Design review of a minibinder against PTS sugar transporter subunit IIA

The target was PTS sugar transporter subunit IIA from a Gemmatimonadota bacterium.

Target sequence: MTLTEYLAEDRVVTDVEGDDVRGILKQLLAPIVDEGPAATTEVVLAALLAREKVLSTGIGHGIAIPHAISSSIREPQVLLGICRDGADYRSVDGEPVHVFFVLLSPPDRASHHTRLLARIARLARDEAFVDGLKECADPASAVGYISQYERTHA

Starting binder: SIIKQARRNMRILEKYYKSFISILSDDEANKEAKKDLKFWKDDVMDRYRDVIKKEKEKEKAAQ

Modelled complex:
């Protein structure tokens, strides 16, 4: 599987502003706010917050992978956020987070969810991947960057 | 304390890792994902170990 398969330009926010965790997650969810019942966004936000409170998903190298399984999600969703100035997301290495991959899945797709999470974590190990991605100016550039990276680093 | 919190976080990380592995069957399609999860878990564990090491060095320097 590739991350590119799940990524679309209308799921990307390249101008995330620094905020507390809730404010950052709310900005990351903006692309899906109008795609379901109004209560869906609040349920998903609460699930993401609950997960972050247990142990930050800021895994180091300037990247975080907020994730949740929710019955409010019909199919796996990948959202991408870029915070150019960096945000204090309580990352394990104490560094600012610039790149956010949000992974949302329905409960009956737990195996797929876990494989996709593992894929994102693998890409995040390459500091050059994160460094290049954080400099993308718009959603089209970010999707193109990830697609090109995966074609050359299979 | 910083050391106590880091050790707690390592225990939590181990539980998450085991949970993720338990979701993945032994199928060929999951072998790469299991490797990647282990690398991720080991990398993050090393960072917590570094936090503990640095804090202990601070305590020695303050003697």
């Amino acid at each position: 599987m590739t991350l590119t398969e799940y990524l679309a330009e209308d799921r990307v926010v390249t101008d995330v502003e620094g905020d507390d965790v809730r404010g950052i997650l709310k900005q990351l969810l903006a692309p899906i706010v109008d795609e379901g019942p109004a209560a869906t966004t609040e349920v998903v936000l609460a699930a993401l917050l609950a997960r972050e409170k247990v142990l930050s998903t800021g895994i180091g190298h300037g990247i975080a992978i907020p994730h949740a399984i929710s019955s409010s999600i019909r199919e796996p969703q990948v959202l991408l956020g870029i915070c150019r100035d960096g945000a204090d997301y309580r990352s394990v290495d104490g560094e600012p987070v610039h790149v956010f991959f949000v992974l949302l899945s329905p409960p009956d797709r737990a195996s797929h969810h876990t494989r996709l999470l593992a894929r994102i974590a693998r890409l995040a190990r390459d500091e050059a991947f994160v460094d290049g991605l954080k400099e993308c100016a718009d959603p089209a550039s970010a999707v193109g960057y990830i697609s090109q990276y995966e074609r050359t680093h299979a | 304390s910083i050391i106590k919190q880091a050790r707690r976080n390592m225990r939590i990380l181990e539980k998450y890792y085991k949970s993720f592995i338990s979701i993945l069957s032994d199928d060929e399609a999951n072998k790469e994902a299991k490797k990647d999860l282990k690398f991720w878990k080991d990398d993050v564990m090393d960072r917590y170990r570094d936090v503990i090491k640095k804090e202990k060095e601070k305590e020695k320097a303050a003697q």

Every structure and binding outcome described here was predicted by computation, and none was measured.

The first mutant carried I23E, in the binder's first helix, where Ile23 rested against the target's Ala110 and Ser111. Predicted binding was essentially unchanged, so the starting design remained the baseline. The glutamate traded that packing for a backbone-mediated hydrogen bond with Ser111, suggesting that this position did not require a hydrophobic residue.

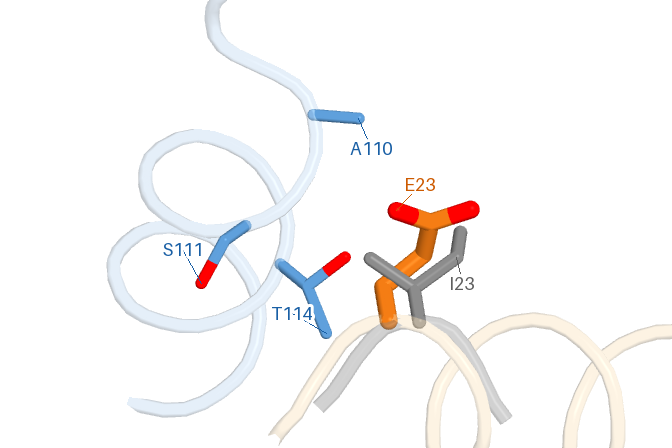
I23E beside the target's Ala110, Ser111 and Thr114, with the old side chain in gray, the new one in orange and target residues in blue. The close-ups each come from a single predicted structure, whose polar contacts are dashed; only those that persist from model to model count as bonds in the text.

N30Q lengthened Asn30, a second-helix residue that hydrogen-bonded to the target's Arg115. The change was predicted to weaken binding. Gln30 still lay against Arg115 but bonded to Ser111 instead, so the extra methylene probably carried the amide past its better partner.

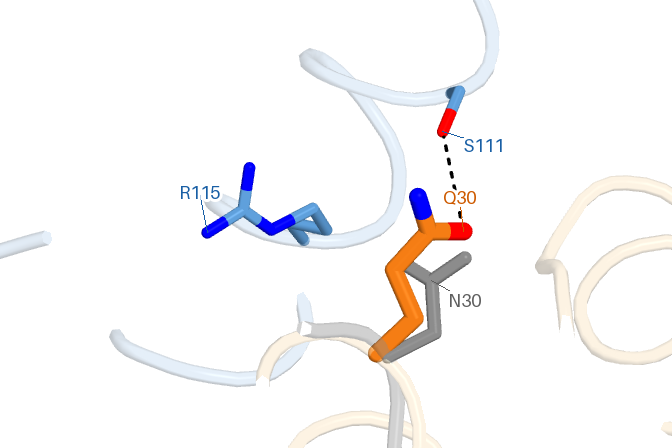
N30Q with the target's Ser111 and Arg115.

In the first helix, Y16W replaced a tyrosine that packed against the target's Arg51 and Val54. Predicted binding was weaker. Trp16 kept Arg51 and reached His67 and Leu117 but left Val54, while the binder's Val44 lost touch with the target's Val92. The larger ring may have disturbed how both helices sat.

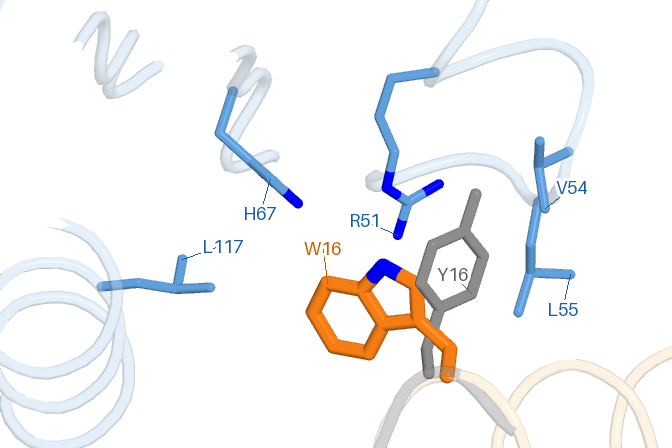
Y16W among the target's Arg51, Val54, Leu55, His67 and Leu117.

One mutant combined F20Q and L24M. Phe20, in the first helix, covered the target's Thr114 and Leu117, and Leu24, in the loop, touched Ser111 and Thr114. The pair was predicted to weaken binding. Gln20 hydrogen-bonded to Thr114 but left Leu117, and Met24 kept only Thr114. The binder's Tyr16 also gave up the target's Val54 to Ile12 and bonded to His67. Lost hydrophobic packing was a plausible cause, though neither change was tested alone.

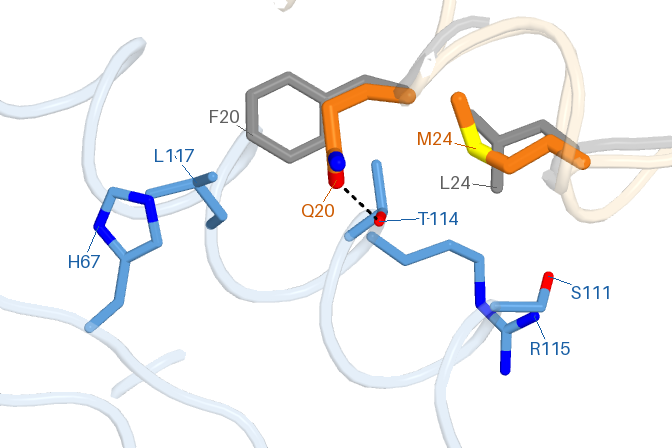
F20Q and L24M near the target's His67, Ser111, Thr114, Arg115 and Leu117.

N30Y put an aromatic ring in place of the asparagine bonded to the target's Arg115. This mutant's predicted binding was weaker. Tyr30 leaned on the arginine without a hydrogen bond. Glutamine had lost the same bond, which suggested that packing alone could not substitute for it.

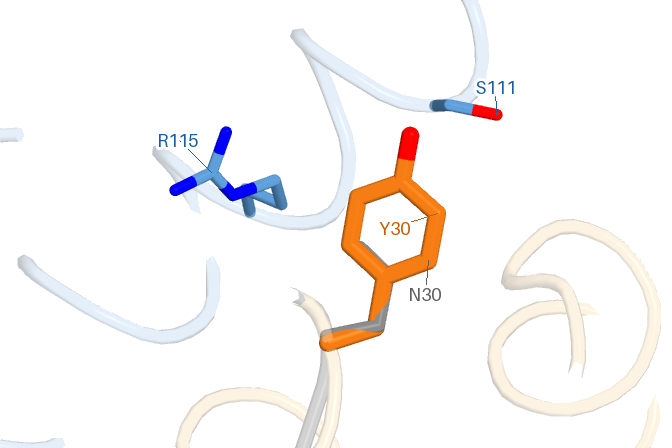
N30Y with the target's Ser111 and Arg115.

N9Y and S22G were made together in the first helix, where Asn9 touched the target's Leu55 and Ser22 had no steady partner on the target. Together they were predicted to weaken binding. Tyr9 still met Leu55 and Gly22 made no lasting contact, so the contacts offered no explanation. Glycine may have loosened the helix, but the two effects could not be separated.

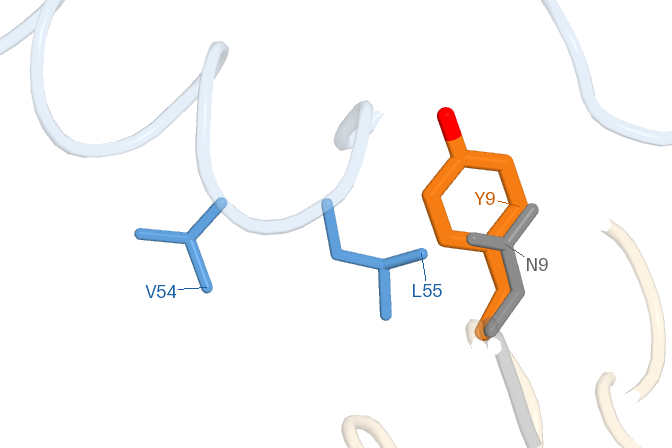
N9Y beside the target's Val54 and Leu55.

E32D shortened a second-helix glutamate that formed a salt bridge with the target's Arg122. Predicted binding stayed about level, and the baseline was kept. Asp32 made no persistent target contact. The bridge seemed dispensable, perhaps because the binder's Asp36 also paired with Arg122.

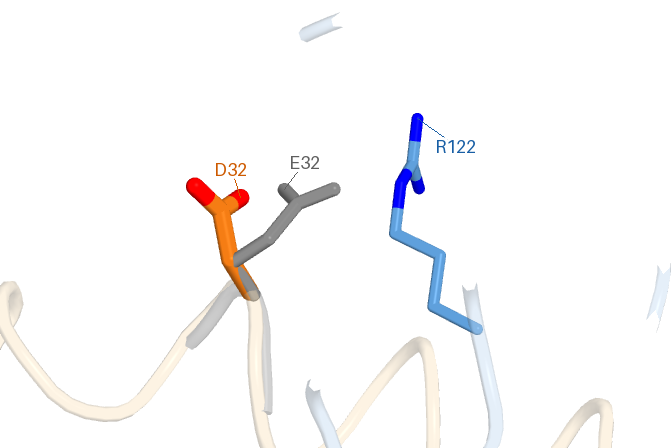
E32D and the target's Arg122.

Further along that helix, L37S replaced the leucine resting on the target's Ala118. The change was predicted to weaken binding greatly. Ser37 only grazed Thr114, and the binder shifted on the target. Its second helix picked up contacts with Ser111, Arg115 and Arg122, while Ile12, Phe20 and Ile23 came away from the target's Leu55, Leu117 and Ala110, respectively. Leucine's nonpolar bulk had probably helped seat the whole binder.

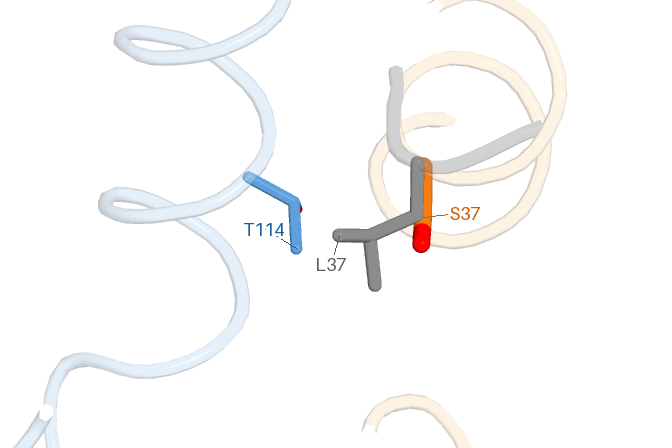
L37S near the target's Thr114, with the old binder laid onto the new pose.

R47T changed a second-helix arginine that hydrogen-bonded to the target's His61 and packed against both it and Val92. Predicted binding hardly moved, and the change was not adopted. Thr47 gave up His61 but lay against Val92 and Asp93, so the hydrogen bond appeared inessential in this setting.

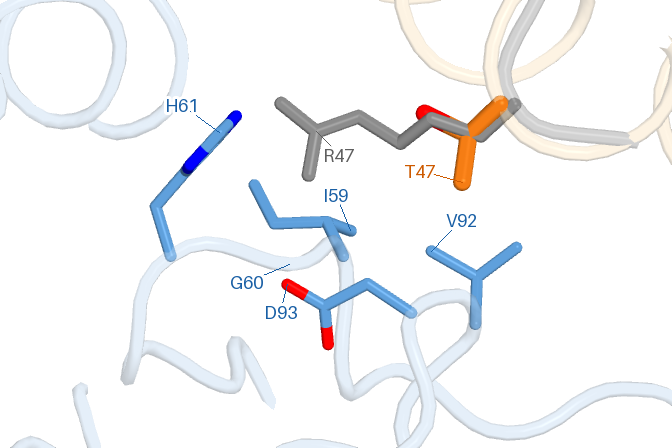
R47T beside the target's Ile59, Gly60, His61, Val92 and Asp93.

Another mutant paired F20Y with E32Q, altering the ring on the target's Thr114 and Leu117 and the glutamate bridged to Arg122. Predicted binding was stronger, and this mutant became the baseline. Tyr20 stayed on Leu117 and hydrogen-bonded to the target's Arg51 and His67, while Gln32 only brushed Arg122. Unlike glutamine at position 20, tyrosine added polar bonds while preserving the ring's packing on Leu117. That was a plausible source of the gain, although neither change was isolated.

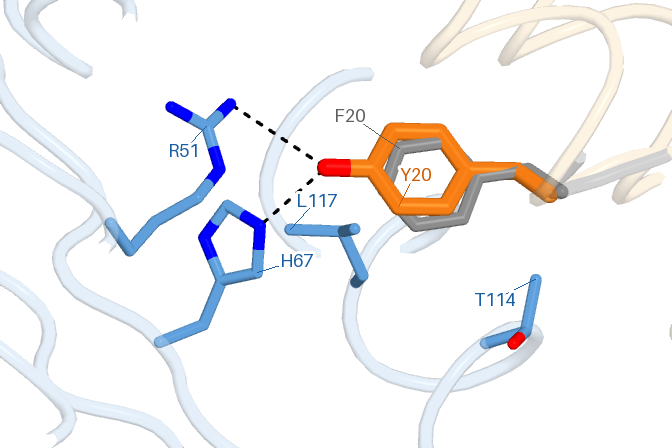
F20Y among the target's Arg51, His67, Thr114 and Leu117.

On this baseline, L37V trimmed the leucine over the target's Ala118. It was predicted to weaken binding. Val37 still reached Ala118, but the binder's Leu24 lost the target's Ser111 as Tyr20 gained Thr114. Together with the serine result, this suggested that the site needed leucine's reach as well as its nonpolar character.

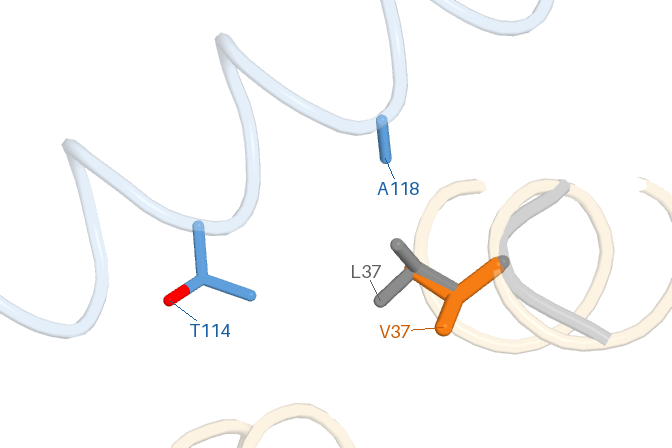
L37V with the target's Thr114 and Ala118.

A33G removed the methyl group with which the second helix's Ala33 touched the target's Arg115. Predicted binding came out weaker. Gly33 left Arg115 and scarcely reached Ala118. Both the lost packing and glycine's poor helix propensity could have contributed.

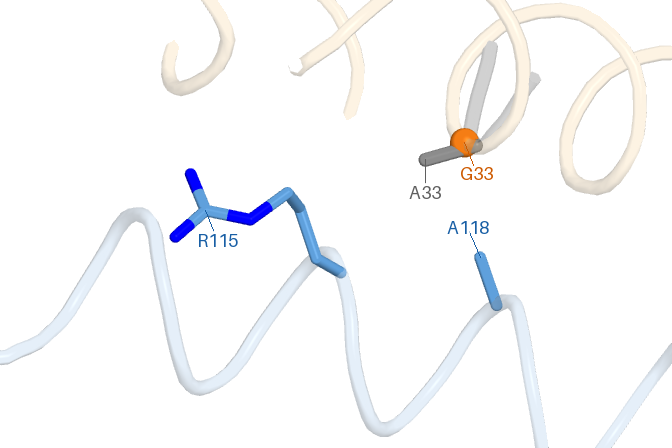
A33G with the target's Arg115 and Ala118.

R47K and Y48R altered neighbors in the second helix. In this baseline, Arg47 bonded to the target's His61, packed on His61 and Val92, and formed a salt bridge with Asp93, while Tyr48 rested on Val92. The mutant's predicted binding was much weaker. Lys47 kept the hydrogen bond and salt bridge but left Val92, and Arg48 touched Val92 and bonded to its backbone. Farther off, the binder's Tyr20 lost its bond to the target's Arg51, and Ile23 and Leu24 left Ser111. The earlier tolerance of threonine at position 47 cast suspicion on losing Tyr48, without establishing it as the cause.

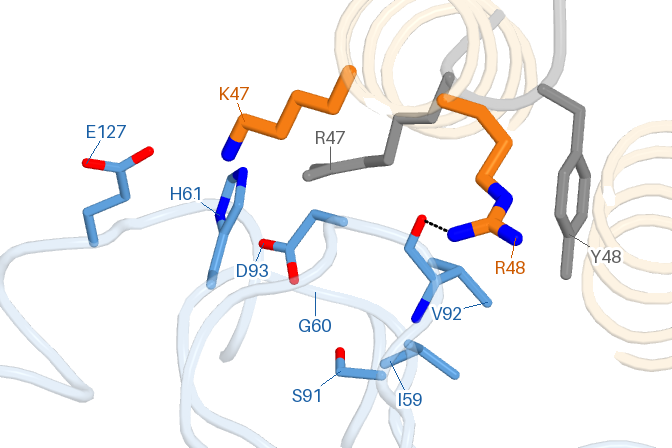
R47K and Y48R near the target's Ile59, His61, Val92 and Asp93.

F39N exchanged a second-helix phenylalanine lying against the target's Arg125 for a small polar residue. The change was predicted to strengthen binding and was carried into the baseline. Asn39 still touched Arg125, and the binder's Asp43 regained the salt bridge it had made with that arginine in the starting design. The binder's Val44 reached the target's Ile59, and Arg47 exchanged its Asp93 bridge for a hydrogen bond to the Ile59 backbone. Removing the ring may have let this stretch of helix settle more snugly.

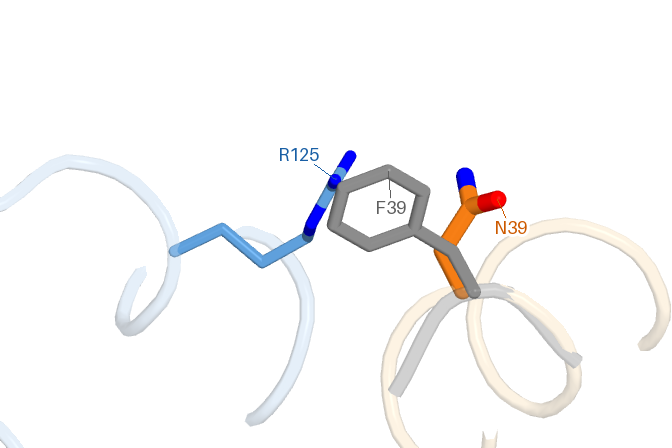
F39N and the target's Arg125.

V44I enlarged the second-helix valine that now touched the target's Ile59 and Val92. Predicted binding was about the same, and the baseline stood. Ile44 kept Ile59 but lost Val92, so the added carbon apparently offered no better fit.

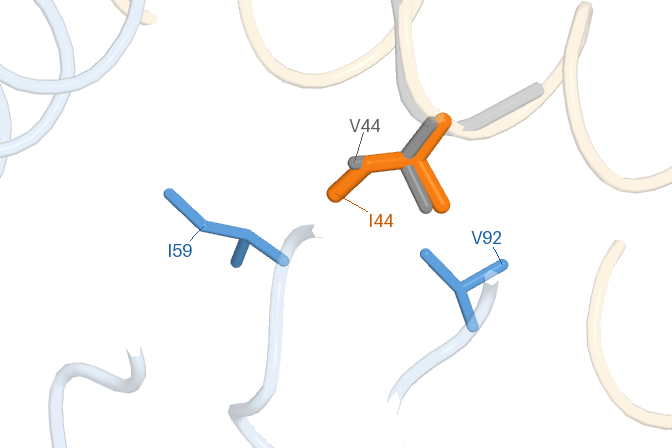
V44I with the target's Ile59 and Val92.

A33I was combined with N39F, enlarging the alanine on the target's Arg115 and restoring the ring in place of the asparagine on Arg125. This mutant was predicted to weaken binding sharply. Both new residues kept those partners, and the binder's Arg47 recovered its bridge to the target's Asp93. However, Leu24, Asn30 and Asp36 lost their respective contacts with the target's Ser111, Arg115 and Ala118. Undoing F39N probably accounted for part of the decline, and isoleucine may also have pushed the helix away from the target.

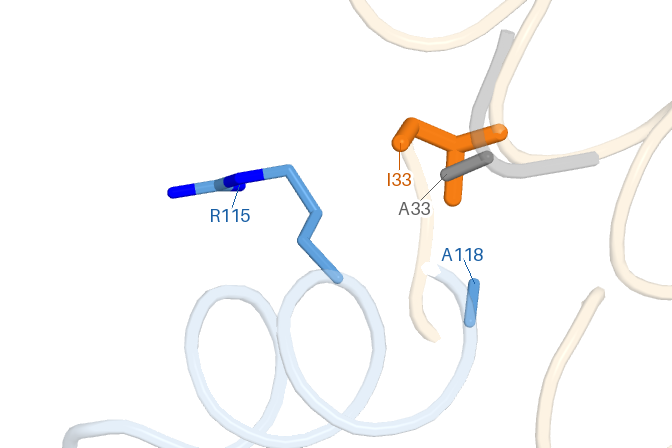
A33I with the target's Arg115 and Ala118.

In the first helix, I12M replaced an isoleucine that touched the target's Leu55. Predicted binding showed no clear difference, leaving the baseline in place. Met12 reached Val54 as well as Leu55, but the wider contact brought no evident benefit, perhaps because methionine is more flexible.

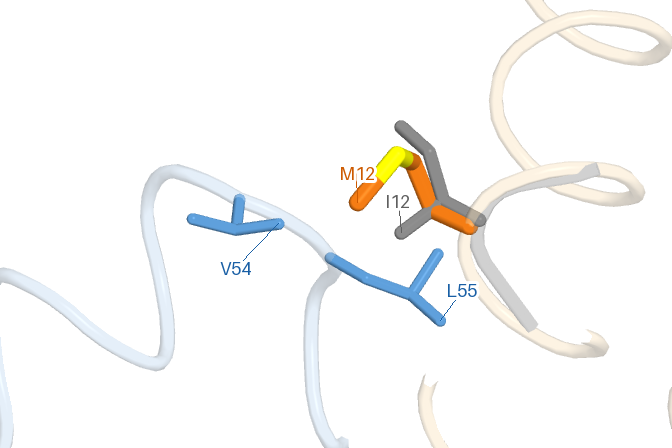
I12M beside the target's Val54 and Leu55.

The best design therefore carried F20Y, E32Q and F39N. Its predicted binding was much stronger than that of the starting design, and its interface was modelled with confidence.

Final binder: SIIKQARRNMRILEKYYKSYISILSDDEANKQAKKDLKNWKDDVMDRYRDVIKKEKEKEKAAQ

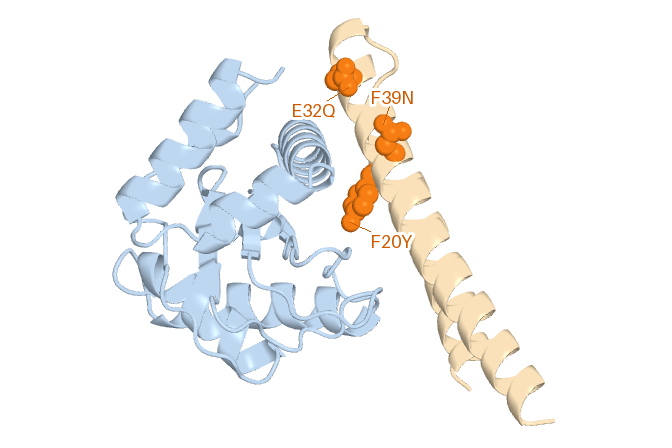
The final complex, with the target in pale blue, the binder in pale orange and the side chains that differ from the start as orange spheres.

For this target, the predictions favored a nonpolar center with well-placed polar groups around it. On the binder's first helix, that meant Tyr16 against the target's Arg51, Val54 and Leu55, and Tyr20 covering Leu117 while bonding to Arg51 and His67. On the second helix, it meant Leu37 over the target's Ala118, the short amide of Asn30 and the methyl of Ala33 at Arg115, and a small polar Asn39 at Arg125. The binder's Val44 and Tyr48 covered the target's Val92. Trp40 on the target's Ile59 and Ala121, and the Asp36 and Asp43 salt bridges to Arg122 and Arg125, also carried the modelled interface, but were never varied.

Binder positions 12, 23, 32, 44 and 47 each tolerated a substitution. The predictions argued against shrinking Leu37, enlarging Tyr16 or Asn30, putting glycine at position 33 and keeping phenylalanine at position 39. With less certainty, because these changes came in pairs, they also disfavored a bulky residue at position 33, glycine at position 22, and losing the rings at positions 20 and 48.